The starting design is a helical minibinder of 77 residues that lays its first two helices, and the loop between them, against the beta subunit of a benzoate/toluate 1,2-dioxygenase from Sphingomonadales.

Starting design: EFREKIIKQLHRVKDVLQSYGVLNIKQIIKLKNLANKYLEQDDPAAVAELKRELKKLMSKRGDESEEFKEIMEILKQ

Target: MSSMIDAWVRARAFIGREAFVLDRRLWDEWLDLYRPDCEYWVPAWGDNGELSQDPRTQISMIYYDNRGGLEDRVFRIRTGSSSASTPALTTNHIFSVLKVEQADKELLVETNWLTESFREDQCLSYRGHATYRLVDVDGDLKIASKRTVVIDPITDTVLDFYMI

All structures and outcomes here are computed, and none has been checked by experiment.

Binder helix 1 follows target residues R56 to Y64, then reaches R73 and the S82 to A84 loop. The turn into helix 2 meets the target loop around D156. Binder I25, I28 and I29 gather around target M61, while binder K32 and N33 face the target's A44 to D47 loop. Each candidate edits the current lead, initially the starting design, and only improvements are carried forward.

The first candidate, D15->M/S19->K/Y20->F/L31->I, is expected to hurt greatly. Methionine still rests on target Y64 but cannot reproduce the aspartate's hydrogen bond to it or the salt bridge to R73. Binder K19 gives up the backbone hydrogen bonds to the target's S82 loop and lies against R76, another basic residue. These losses seem likelier causes than the peripheral edits at 20 and 31.

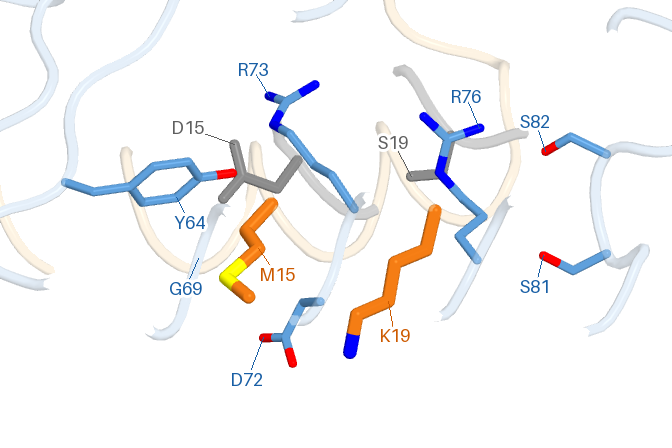
S19->K and D15->M, old side chains gray and new ones orange, with target Y64, R73, R76 and S82 in blue. Each close-up shows one of several predicted models, with close polar atoms joined by dashes; only those that persist from model to model count as bonds in the text.

With K14->R/L23->Y, the modelled interface deteriorates sharply. Arginine adds contacts with target S60 and I62 but remains near the positive R73, and tyrosine only grazes target V158. The cost may lie in helix 2, where binder I25, K26 and I29 lose contacts with target L159, T155 and M61, respectively.

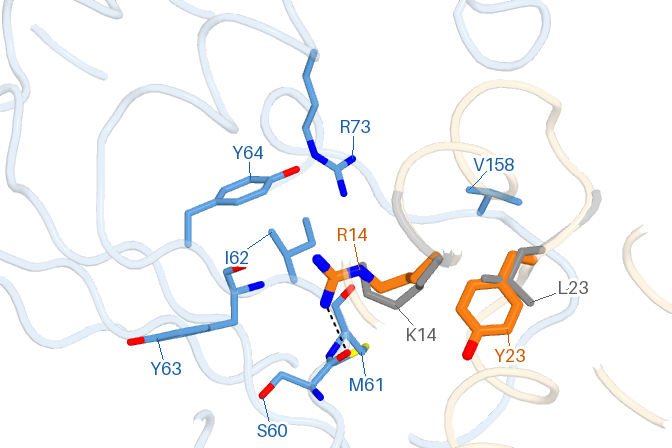
K14->R and L23->Y with target S60, M61, I62, R73 and V158.

S19->H/I29->V/K32->L/R61->N is computed to be strongly unfavorable. Histidine loses the backbone bonds to the target's S82 loop, and the shorter valine no longer reaches target M61. Leucine lacks the amine with which lysine can bond to the backbone of target A44 and E50. Binder R61 had little contact to lose, but the other edits are all plausible causes.

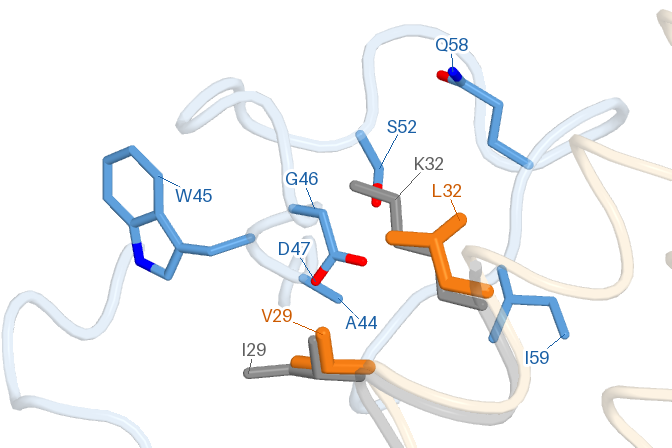
K32->L and I29->V with target A44, W45, Q58 and I59.

R3->K/L10->Y/H11->Q/N33->D is expected to hurt. Glutamine bonds to the backbone of target P55, Q58 and S60, but tyrosine largely loses the leucine's nonpolar contact with target I59. Binder D33 exchanges hydrogen bonds with target D47 for an encounter between like charges. The added polar contacts apparently do not repay the combined losses.

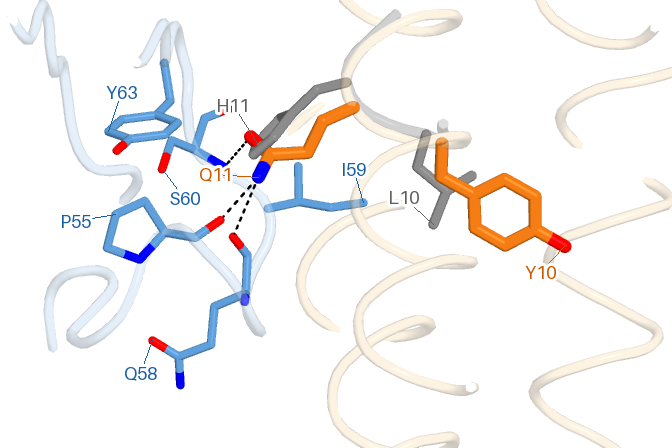
H11->Q and L10->Y with target P55, Q58, I59 and S60.

D15->E/L23->M leaves the modelled interface about as good as before. The longer glutamate keeps the contacts with target Y64 and R73 and adds a salt bridge to R76, while methionine merely brushes target V158. An extra ion pair need not pay, since charged groups give up water to form it.

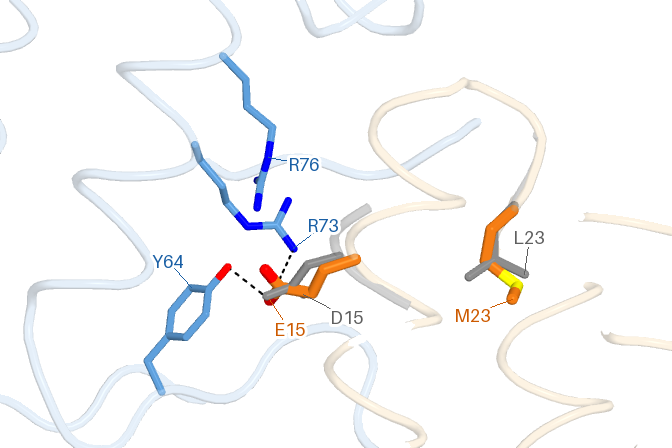
D15->E and L23->M with target Y64, R73 and R76.

D15->N/Y20->N is computed to be roughly neutral. Binder N15 stays against target Y64 without the hydrogen bond or the salt bridge to R73, which suggests that the charge here is dispensable. The backbone of binder N20 bonds to target S83, perhaps making up for the bonds that binder S19 loses to that loop.

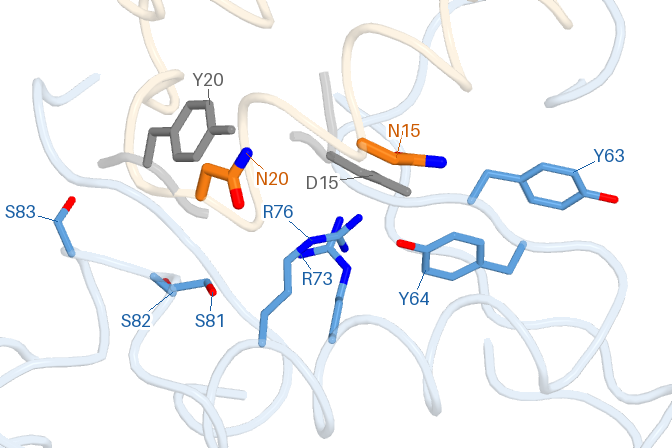
D15->N and Y20->N with target Y64, R73 and S83.

After I7->Q/N24->K, the modelled interface deteriorates markedly. Glutamine bonds to the backbone of target T57 but loses the isoleucine's contact with R56. Lysine forms a salt bridge with target D156 at the expense of a hydrogen bond to its backbone and contact with V158. Binder H11 also lets go of target I59 and S60, so helix 1 may be less well seated.

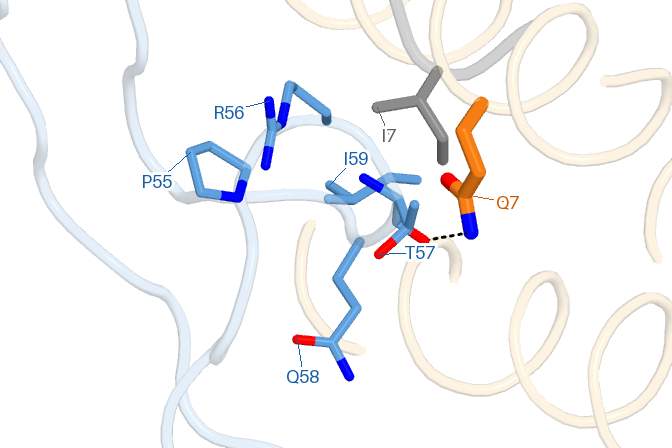
I7->Q with target R56, T57, Q58 and I59.

E4->M/L23->R/N24->V/L31->F is expected to hurt badly. Methionine cannot keep the salt bridge to target R56, and valine loses the asparagine's hold on target D156 to V158. Binder R23 and F31 offer almost no contact in return. The whole binder shifts, possibly because its connecting loop needs a polar residue at 24, though that edit is not isolated.

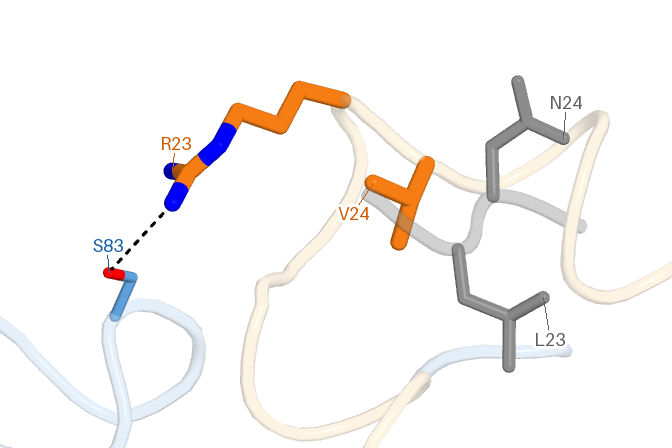
N24->V and L23->R with target S83, the old binder laid onto the new pose.

With K5->R/I7->V/L23->I/I29->Y, the modelled interface improves, and this candidate becomes the current lead. Where isoleucine touched target M61, the broad tyrosine ring spans W45, G46, D47 and I154, joining two target loops. Valine preserves the contacts with target R56 to Q58, and binder R5 and I23 make little or no contact. Tyrosine is thus the likeliest contributor, although the gain belongs to the set.

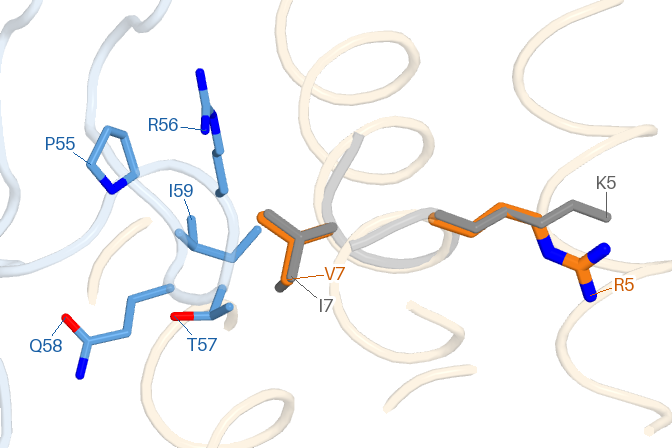
I7->V and K5->R with target R56, T57 and Q58.

R3->N/E4->Y/V7->L/Y29->H is computed to be unfavorable. Histidine keeps much of the tyrosine's footprint and hydrogen bonds to target W45 and D47. In helix 1, however, position 3 leaves target T57, and neither 4 nor 7 stays firmly against target R56. A looser start to that helix may explain the result.

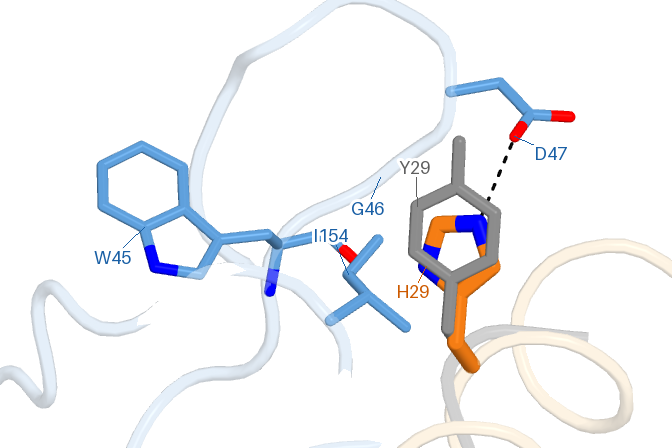
Y29->H with target W45, G46, D47 and I154.

H11->M/I25->L is expected to make little difference. Methionine trades the histidine's hydrogen bond to target S60 for wider packing that includes I62 and Y63. Leucine loses target Y126 but retains M61, L159 and the backbone bond to T157. Both sites seem to accept a nonpolar side chain of similar bulk.

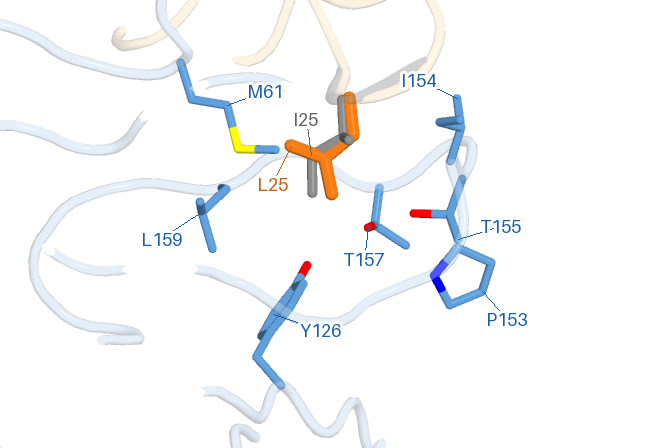
I25->L with target M61, Y126, T157 and L159.

N24->T/N33->D is expected to help, and both edits pass into the current lead. Threonine hydrogen bonds to target D156, which the asparagine by now only rested against, and binder I25 and K26 add packing on the same loop. Small hydroxyl side chains often suit the start of a helix. Binder D33 loses a hydrogen bond to target D47 and sits near its negative charge, so threonine is the more plausible source of the gain.

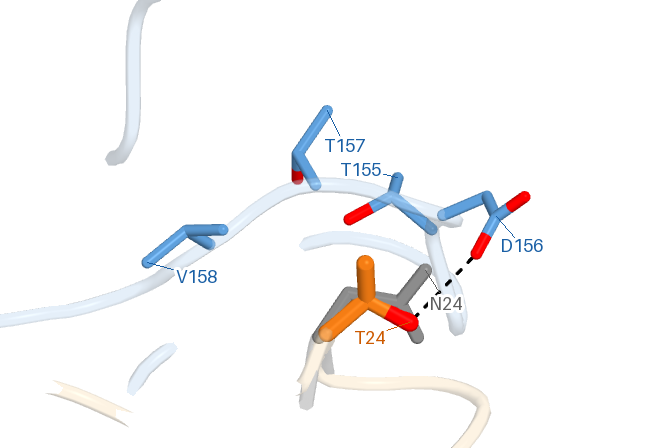
N24->T with target T155, D156, T157 and V158.

Under Q18->D/S19->G, the modelled interface deteriorates severely. Glutamine had linked target R73 with the backbones of M61 and L159; the shorter aspartate pairs with R73 but reaches neither backbone. Glycine loses the serine's bonds to target R76 and the S82 loop, and its flexibility may also fray the helix end.

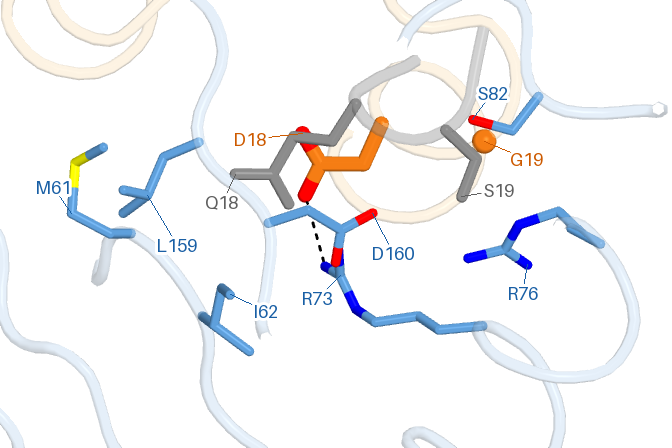
S19->G and Q18->D with target M61, R73, R76, S82 and L159.

Q18->K/K32->H is computed to be highly unfavorable. Lysine finds a salt bridge with target D160, but forfeits the glutamine's hydrogen bonds and brings positive charge beside target R73, which loses its pairing with binder D15. Histidine stays on target A44 and I59 without bonding to Q58. Again, an ion pair seems a poor substitute for the glutamine's network.

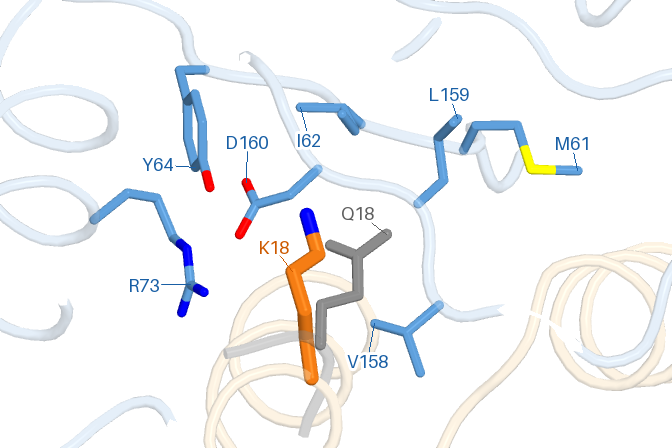
Q18->K with target M61, R73, L159 and D160.

E4->D/K14->A/S19->A/E67->L is expected to hurt considerably. Aspartate forms a salt bridge with target R56, and binder position 67 stays off the interface. Binder A14 loses the bond to the backbone of target M61, while binder A19 keeps its backbone bonds but no longer hydrogen bonds to target R76. Removing these polar tips is the likeliest cost.

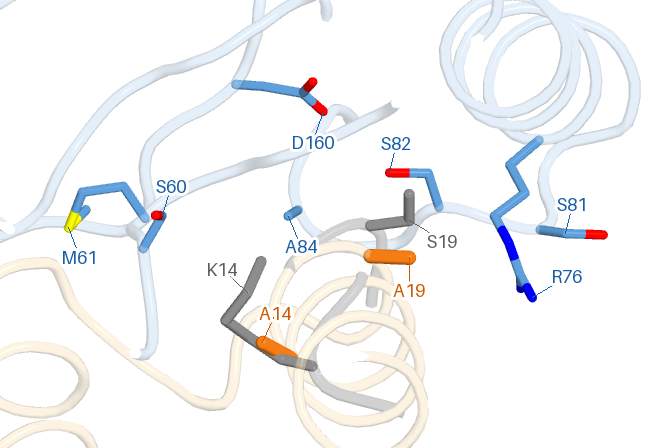
S19->A and K14->A with target M61, R76, S82 and A84.

With K14->V/A35->V, the modelled interface deteriorates. Binder V35 gains contact with target I59, but binder V14 scarcely reaches target M61 and has no side-chain donor for its backbone. The lysine's hydrogen bond appears to be worth more than relief from the nearby charge of target R73.

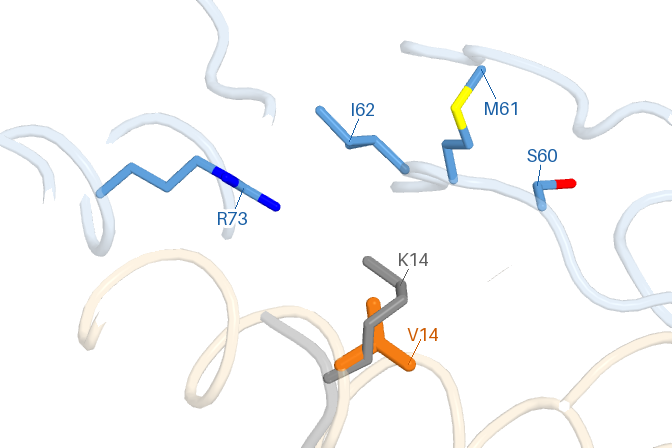
K14->V with target S60, M61, I62 and R73.

The best design overall carries K5->R/I7->V/L23->I/N24->T/I29->Y/N33->D. Its interface is predicted with confidence and is computed to be far more favorable than that of the start.

Final design: EFRERIVKQLHRVKDVLQSYGVITIKQIYKLKDLANKYLEQDDPAAVAELKRELKKLMSKRGDESEEFKEIMEILKQ

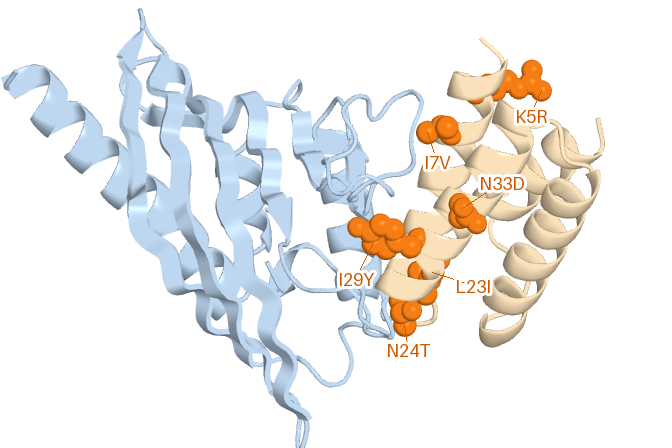
The final complex, target pale blue and binder pale orange, with side chains that differ from the start as orange spheres.

Against this target, the predictions favor a nonpolar center surrounded by hydrogen bonds, many of them to the target's backbone. At the center, aliphatic residues at binder 25 and 28 cover target M61, and tyrosine at 29 reaches between target W45 and I154. Compact nonpolar residues at binder 7 and 10 suit target R56 to I59, while position 11 accepts histidine or methionine.

Around that center, the favored binder residues are K14 and Q18 for the backbone of target M61, S19 for target R76 and the S82 loop, T24 for target D156, and K32 beside target A44 and Q58. Position 15 is more permissive, taking aspartate, glutamate or asparagine. Because the edits came in groups, each preference is an inference. The predictions argue against replacing binder K14, Q18, S19 or K32, against a nonpolar residue at 24, and against giving up hydrogen bonds to the target's backbone for a new salt bridge.